A nanobody against a family 2 glycosyltransferase

Our starting design is a nanobody that lies across a helix and the neighbouring strands of a family 2 glycosyltransferase from Bacillota. The structures are models, and every effect on binding is a prediction made from them, with nothing measured.

The target sequence: MSKVSIIVPIYKVENFLGRCINSIVNQSYKNLEIILVDDGSPDKCGVMIDEYKKSDSRIISLHKKNGGLSDARNYGMKYVTGEYVFFLDSDDYIELDTIEYLVENIKKTMLT

The starting nanobody: QVQLVEYGGGSVQAGGYLRLSCVASGSTSPPYIMGWYRQAPGKERELVASILDDGTIDYADSVKGRFTISRDNAKNTVYLQMNSLKPEDTAVYYCAAVLSLGSINLYWGQGTQVTVSS

Predicted structure:
């Protein structure tokens, strides 16, 4: 089973972050590497991702000086060990079967 | 189907330089991220440098000031200029590309050997 690394850049989204992370943790596709990148958030986000790490061993919580969305995504790439990478904005969420669907589709196109 | 092909690896003496290039063939638009990773024998793969389509760049601390990444979006090509090479830079260098944000596409090249002798 291929590993999918999910990178979530995080800045000032304490009211949305729980929904985002829970949508990843509860994915039907289980072989995930969950890379949460705190981009120097001034709110509770930094503490929140450290707490989520305690409850799911697939989570890597990272803290960096604020540098913006692209910088945070790029920072997450340093920690990727998966065969695939997915970027999810921290104020968004995904359907429970999203990653499974995407993996199935990429495997179909690779056979052509 | 996107394929990544690396060029420019080889052997040099410490203090020398090499320039790597990687062409992303089969892509109709510039990849969102292109970059270089390396893996020395018995070590984990590490990011060397990455560059986004908006020009955002990051480097591993071990190569800052010595390596320069750049890209040519018209050619779907990423370059790594490696100056002041050290024996510690000896590794297989892999090109990597992320095509877009709405997908899980991550592509790897076959790798090119860089050997730096003291």
């Amino acid at each position: 089973m291929s590993k999918v690394s999910i990178i979530v850049p995080i800045y000032k989204v304490e009211n949305f972050l729980g929904r985002c992370i829970n949508s990843i943790v509860n994915q039907s596709y289980k072989n995930l590497e969950i890379i949460l990148v705190d981009d120097g958030s001034p709110d509770k986000c930094g503490v929140m991702i450290d707490e989520y790490k305690k409850s799911d061993s697939r989570i890597i919580s990272l803290h960096k000086k604020n540098g913006g969305l692209s910088d945070a995504r790029n920072y997450g790439m340093k920690y990727v060990t998966g065969e695939y990478v997915f970027f999810l904005d921290s104020d968004d969420y995904i359907e429970l079967d999203t990653i499974e669907y995407l993996v199935e589709n990429i495997k179909k196109t690779m056979l052509t | 189907q996107v394929q990544l092909v690396e060029y420019g690896g080889g052997s040099v003496q410490a203090g020398g330089y090499l320039r790597l290039s990687c062409v992303a063939s089969g892509s109709t638009s510039p990849p969102y991220i292109m970059g270089w990773y390396r893996q020395a024998p018995g070590k984990e793969r590490e990011l060397v440098a990455s560059i986004l389509d908006d020009g955002t760049i990051d480097y591993a601390d071990s190569v800052k000031g010595r390596f320069t990444i750049s890209r040519d979006n018209a050619k779907n090509t990423v370059y790594l200029q490696m100056n002041s090479l050290k024996p510690e830079d000896t590794a297989v260098y892999y090109c990597a590309a992320v095509l877009s944000l709405g997908s899980i596409n991550l592509y790897w090249g076959q790798g090119t050997q860089v050997t730096v002798s003291s």

Residues are numbered sequentially along each chain, without an antibody numbering scheme. The binder's CDR2 follows the target helix, with Asp54 hydrogen bonding to Ser70, Ser50 hydrogen bonding to Asn74, and Asp58 forming a salt bridge with Lys78. Tyr32 and Ile33 of CDR1, together with Val98 and Leu101 of CDR3, cover the target's Arg73, Met77 and Phe87. Further along CDR3, Ile104 and Leu106 rest on the strand around the target's Val85. Each mutant carries swaps in the binder and is compared with the running best, initially this design.

1. Within the binder, the L101R and N105P changes together decrease its predicted affinity for the target. In CDR3, Leu101 lies against the target's Arg73 and Phe87. Arginine gains a salt bridge to the target's Asp89, but leaves Phe87 and brings its positive charge close to Arg73. Pro105 touches the target's Tyr84 and Ile106, while the binder's Leu106 loses Glu83 and Tyr84. Repulsion and lost packing may both contribute, and we keep the starting design.

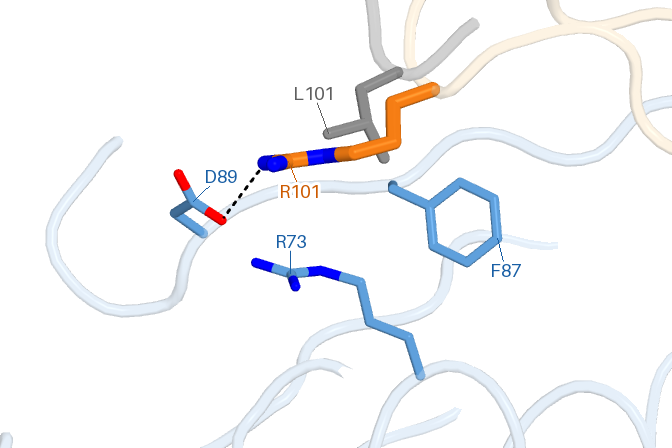
L101R beside the target's Arg73, Phe87 and Asp89, with the old side chain gray, the new one orange and target residues blue. Throughout, dashed lines are the polar contacts of just the one model drawn; some don't hold up in repeat predictions, and the text doesn't count them.

2. Our model suggests that S50H severely hinders recognition of the target. Ser50, in CDR2, hydrogen bonds to the target's Asn74. With histidine there, the nanobody has no reliable placement, so we have no new contacts to examine. The ring may simply be too large for a position so close to the helix. Serine stays.

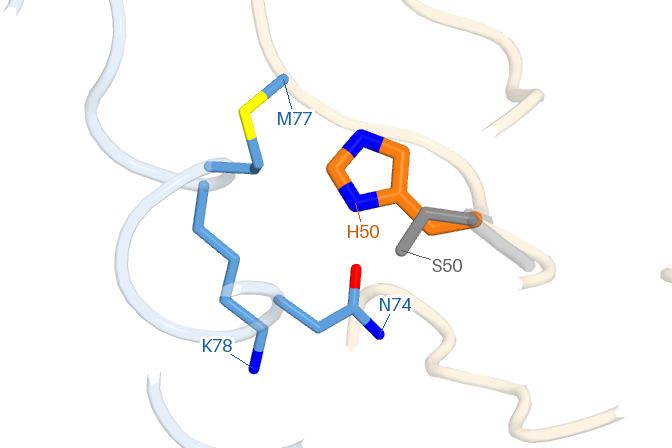
S50H near the target's Asn74, Met77 and Lys78.

3. N105L is a predicted loss for binding. Asn105, in CDR3, only grazes the target's Val85 and Ile106, whereas leucine settles against Tyr84 and Ile106. But other binder residues give up contacts: Ile104 with Tyr84, Leu106 with Glu83, and Thr56 with Ser70. The added hydrophobic contact seems to come at the expense of the surrounding fit, and the swap is dropped.

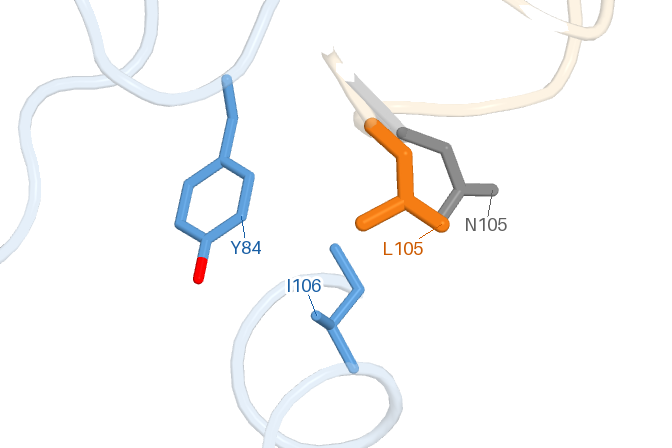
N105L with the target's Tyr84 and Ile106.

4. The variant with V98L and G102Y is predicted to leave this binder less able to bind the target. Both positions are in CDR3. Val98 touches the target's Met77, and the longer leucine meets Phe87 instead. Tyr102, like the glycine before it, finds no lasting partner. Meanwhile the binder's Tyr32 stops packing against Arg73, and its Leu106 loses Glu83 and Tyr84. Either swap could be responsible, and neither is kept.

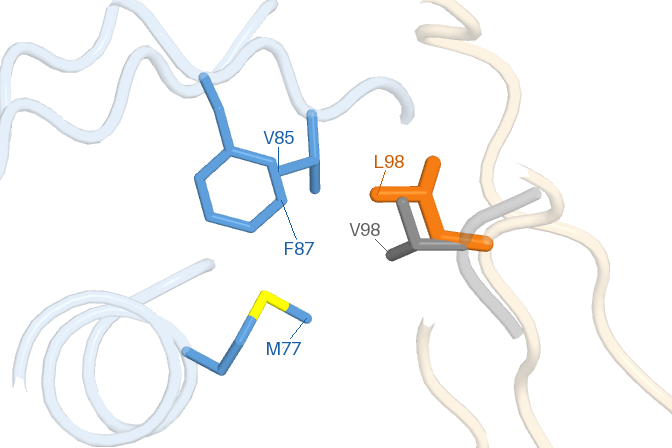
V98L among the target's Met77, Val85 and Phe87.

5. The variant with L52T and L101I is predicted to bind more strongly. In CDR2, Leu52 touches the target's Ser70 and Asn74, and the smaller threonine keeps only Asn74. In CDR3, isoleucine preserves the leucine's contacts with Arg73 and Phe87. The gains appear nearby, where the binder's Ser50 and Thr56 add backbone hydrogen bonds to Asn74 and Thr56 reaches Asp71. Less bulk at 52 may let CDR2 sit closer to the helix, though we cannot separate the swaps. Both enter the running best.

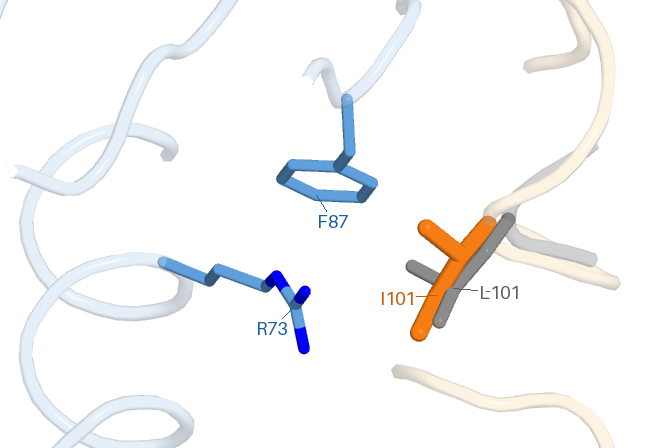
L101I against the target's Arg73 and Phe87.

6. The N105Y form of the binder is predicted to grip the target less tightly. In the running best, Asn105 now makes a backbone-to-backbone hydrogen bond with the target's Val85, the kind that pairs strands. Tyrosine spreads over the target's Tyr84, Ile106 and Met110, but that bond disappears. The binder's Ile33 also loses Phe87, and its Leu106 loses Glu83. Again, more side-chain contact seems to disturb the neighbours, so asparagine stays.

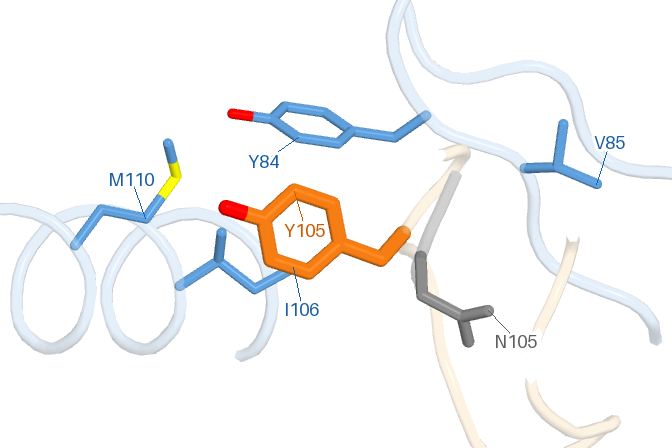
N105Y with the target's Tyr84, Val85, Ile106 and Met110.

7. Within the binder, the I104V change increases its computed affinity for the target. This CDR3 side chain sits in a hydrophobic pocket, where isoleucine touches the target's Tyr84, Phe86, Leu102, Val103 and Ile106. Valine, a methylene group smaller, gives up Val103 and Ile106, keeps the rest and reaches the target's Val4. I infer that the shorter side chain seats more comfortably against the strands. This mutant becomes the running best.

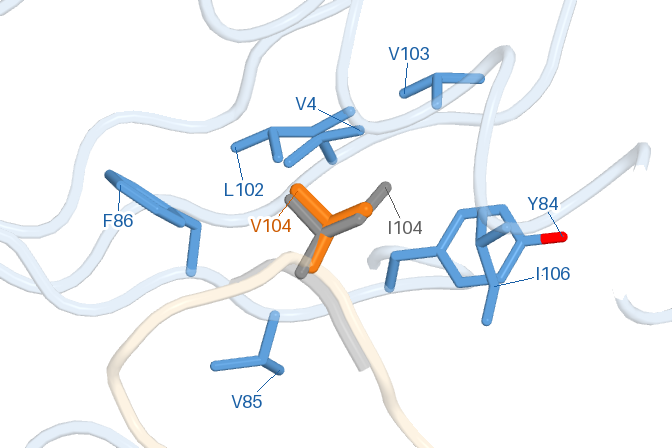
I104V among the target's Val4, Tyr84, Phe86, Leu102, Val103 and Ile106.

8. Our model suggests that N105Y, now alongside Val104, greatly hinders recognition of the target. Tyrosine again lies on the target's Tyr84 and Ile106, and again position 105 loses its backbone bond to Val85. The binder's Val104 makes that bond instead, which hints at a shift in how the loop meets the strand. The contacts do not fully explain so large a drop. We keep Asn105.

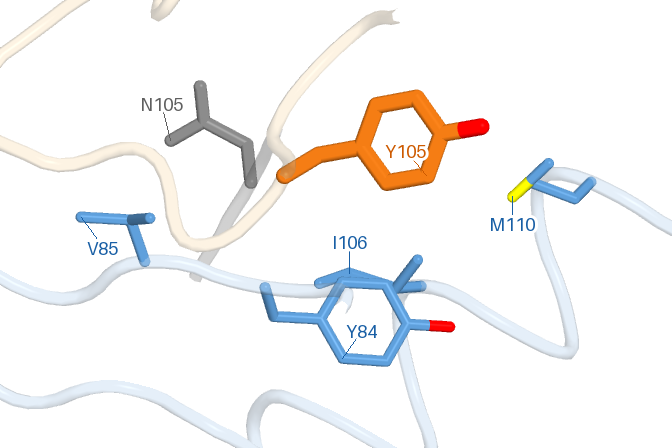
N105Y, in the Val104 background, near the target's Tyr84, Val85, Ile106 and Met110.

9. I101V with N105I is a loss for binding in the model. Valine at 101 still touches the target's Arg73 and Phe87. Ile105 only brushes Tyr84 and Ile106, and the backbone bond to Val85 again passes to the binder's Val104. Contacts also shuffle further away: the target's Ser70 trades Asp54 and Thr56 for Tyr32, and its Phe87 trades Ile33 for Val98. Earlier mutants make position 105 a suspect, but the valine may share the cost. The running best stands.

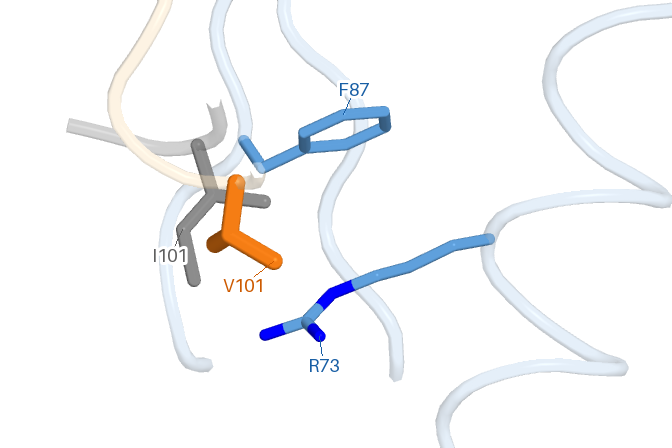
I101V beside the target's Arg73 and Phe87.

10. The D54Y variant is expected to leave this binder less able to bind the target. Asp54, in CDR2, hydrogen bonds to the target's Ser70. Tyrosine hardly reaches that serine, and the binder's Thr56 loses touch with it too. A short carboxylate seems well placed to accept a bond from the serine hydroxyl, and the ring offers little in exchange. Aspartate stays.

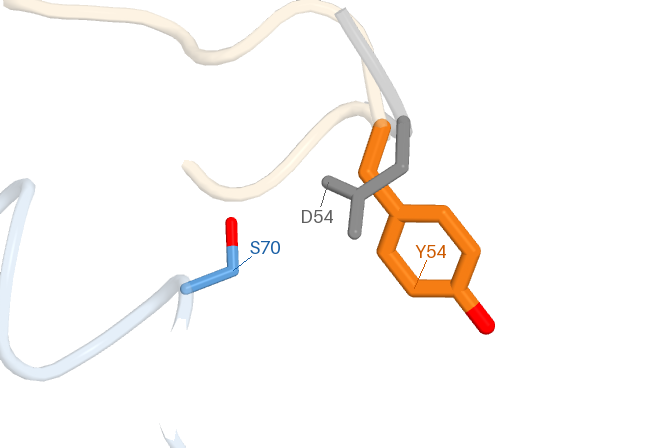
D54Y next to the target's Ser70.

11. The variant with Y32R, T56D and V98T is predicted to bind much less strongly. In CDR1, Tyr32 hydrogen bonds to the target's Arg73 and packs against it and Phe87. Arginine loses all of this and sets one positive charge near another. Asp56, in CDR2, gains a hydrogen bond to Ser70 but puts a negative charge beside the target's Asp71. Thr98, in CDR3, keeps Met77 and adds Phe87, though with a polar group in hydrophobic surroundings. Charge repulsion is a plausible cause, but no swap is isolated, and none is kept.

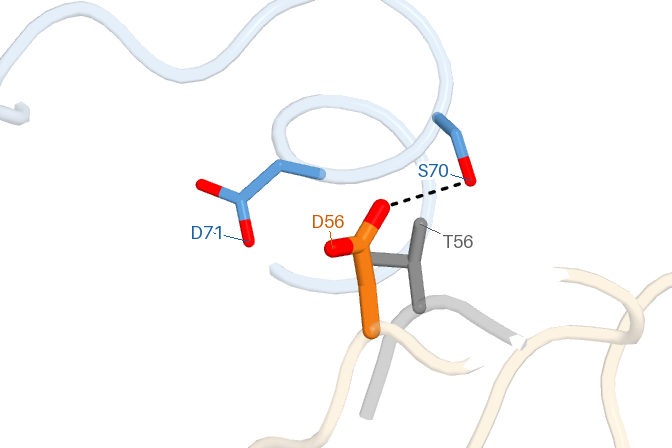
T56D with the target's Ser70 and Asp71.

12. The form of the binder with I51S, T56P and S103T is predicted to grip the target more tightly. In CDR2, proline keeps the threonine's packing against the target's Ser70 and Asp71, although the backbone bond to Asn74 goes. Position 51 only skims Asn74 before and after, and position 103, in CDR3, stays just as lightly against Val85, Phe86 and Leu102. The binder's Tyr32 gains a hydrogen bond to Ser70. Proline might stiffen the loop usefully, but the contacts do not tell us which swap helps. All three join the running best.

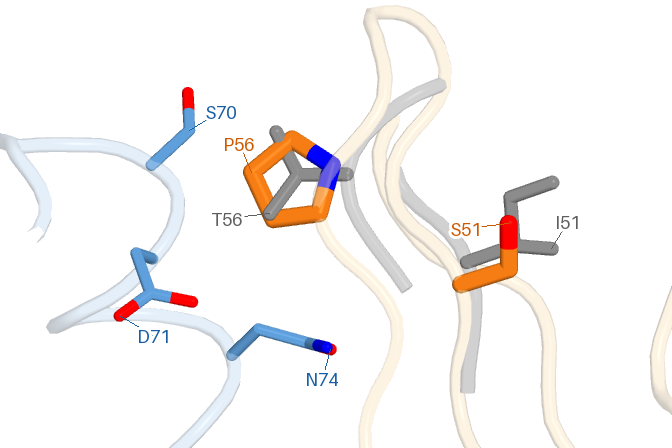
T56P and I51S near the target's Ser70, Asp71 and Asn74.

13. Within the binder, the P56S and L106N changes sharply decrease its predicted affinity for the target. Ser56 still touches the target's Ser70, hydrogen bonds to Asp71 and recovers the backbone bond to Asn74. In CDR3, Leu106 lies across the target's Glu83, Tyr84 and Val85, and asparagine holds only Tyr84. The new hydrogen bonds may be poor compensation for lost hydrophobic cover on the strand, though the serine could carry its own cost. We discard both swaps.

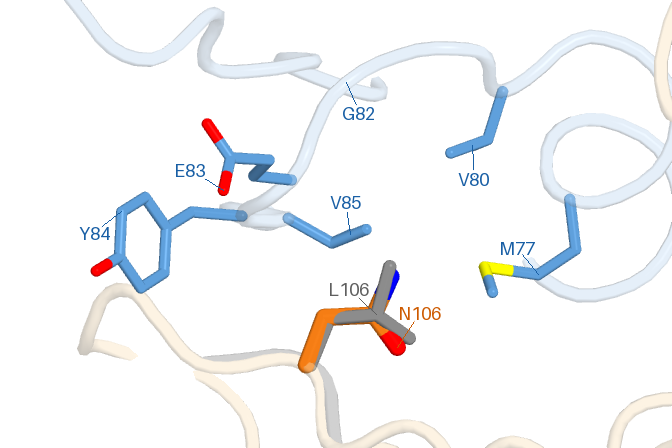
L106N near the target's Met77, Glu83, Tyr84 and Val85.

14. Our model suggests that V104I with N105W hinders recognition of the target. Isoleucine regains the target's Val103 and Ile106, but it has already fared worse than valine in this pocket. Trp105 rests on the target's Ile106 and keeps the backbone bond to Val85, so preserving that bond is not enough here. The return to isoleucine could account for the loss, leaving the tryptophan's share uncertain. The running best is unchanged.

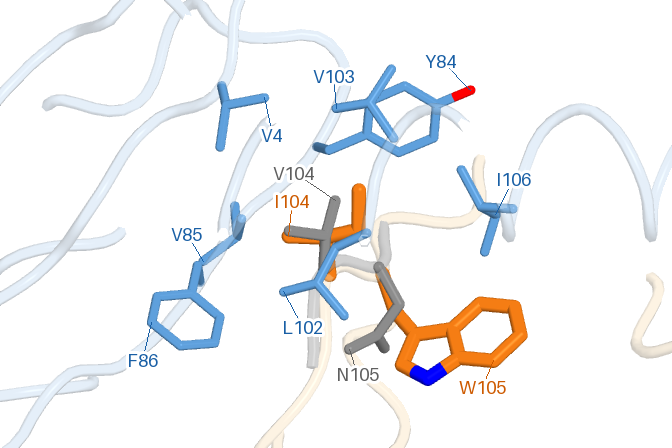
V104I and N105W with the target's Tyr84, Val85, Phe86, Leu102, Val103 and Ile106.

15. S50T with D58W is a large predicted loss for binding. Both sit in CDR2. Ser50 has a side-chain and a backbone hydrogen bond to the target's Asn74. Threonine loses the backbone one, although the binder's Pro56 picks one up. Trp58 lies against the target's Lys78 but cannot replace the aspartate's salt bridge. Losing that charge pair and crowding position 50 are both reasonable explanations, and neither swap goes forward.

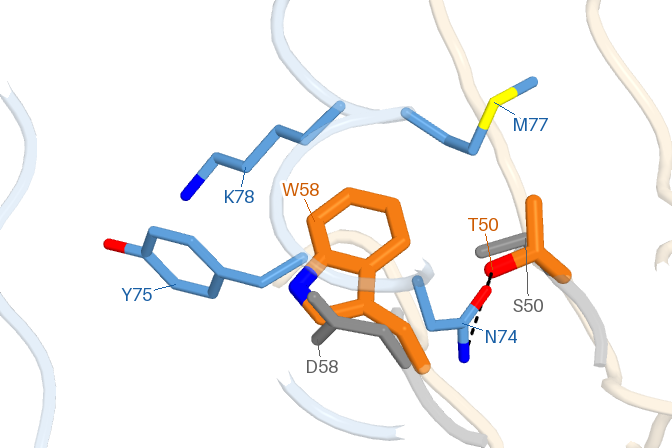
D58W and S50T along the target's Asn74, Tyr75, Met77 and Lys78.

16. The P56Y variant is expected to leave this binder about as able to bind the target. Like proline, tyrosine packs against the target's Ser70 and Asp71, and it also makes a backbone hydrogen bond to Asn74. This position evidently has room for very different uncharged shapes. With no clear gain, proline stays.

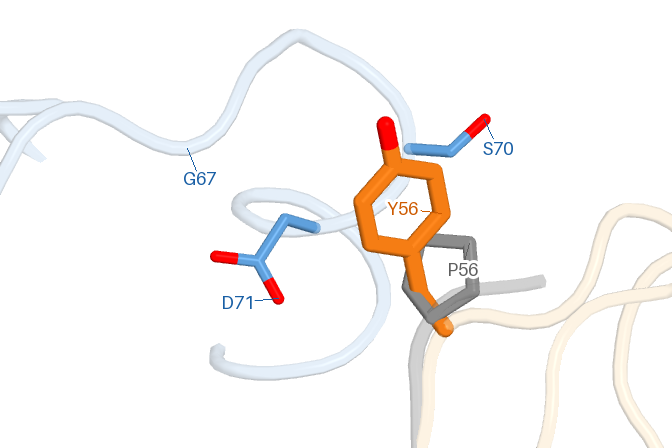
P56Y beside the target's Gly67, Ser70 and Asp71.

17. The variant with Y59R, G102I and V104P is predicted to bind far less strongly. Beforehand, Tyr59 of CDR2 is only just in touch with the target's Lys78, as Gly102 of CDR3 is with Phe86, while Val104 fills the hydrophobic pocket. Afterwards, the model cannot place the binder with confidence. Proline may distort the backbone beside the strand, isoleucine may restrict a turn, or arginine may repel Lys78. We cannot tell which, and we keep none.

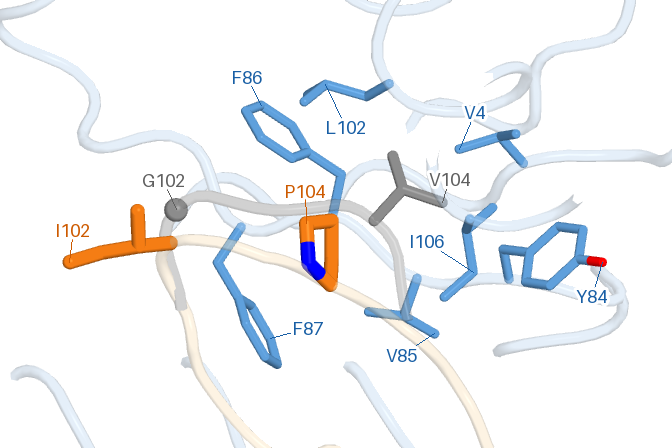
V104P and G102I, with the variant laid onto the earlier design's pose, near the target's Tyr84, Phe86, Phe87 and Leu102.

18. The L106I form of the binder is predicted to grip the target much less tightly. Isoleucine keeps the leucine's contacts with the target's Tyr84 and Val85 but loses Glu83. These side chains are isomers, so shape is the likely issue: isoleucine branches nearer the backbone and may not lie as well across the strand. The lost contact alone hardly explains the size of the drop. Leucine stays.

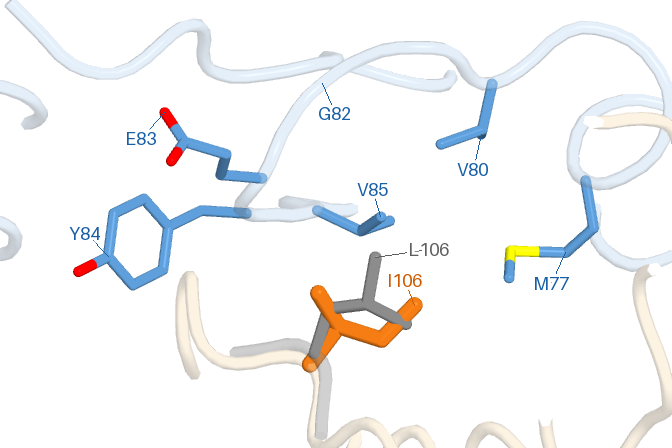
L106I with the target's Glu83, Tyr84 and Val85.

The best design overall is mutant 12, which carries I51S, L52T, T56P, L101I, S103T and I104V. It is predicted to bind far better than the starting design, and its interface is modelled with confidence.

Its sequence: QVQLVEYGGGSVQAGGYLRLSCVASGSTSPPYIMGWYRQAPGKERELVASSTDDGPIDYADSVKGRFTISRDNAKNTVYLQMNSLKPEDTAVYYCAAVLSIGTVNLYWGQGTQVTVSS

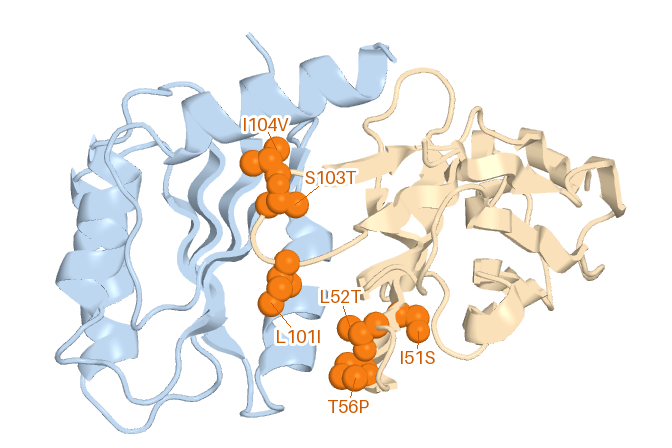
The whole final complex, with the target pale blue, the binder pale orange and side chains that differ from the start as orange spheres.

So what does this target want? Along its helix, the predictions favor short polar side chains on the binder: Ser50 for Asn74, Asp54 for Ser70 and Asp58 for Lys78, with a compact Thr52 between them. Position 56 is more forgiving and takes proline or tyrosine. Over the target's Arg73, Met77 and Phe87, the favored design keeps the aromatic Tyr32 and the hydrophobic Ile33, Val98 and Ile101.

At the strand, the predictions favor valine at binder position 104 for the pocket, asparagine at 105 with its backbone paired to the target's Val85, and leucine specifically at 106. They argue against large hydrophobic replacements at 105 and extra bulk at 50 or 54. They also caution against positive charge near the target's Arg73 and negative charge near its Asp71, though those appear only in combined swaps. Here, a side chain that fits without disturbing its neighbours tends to be favored over one that simply touches more of the target.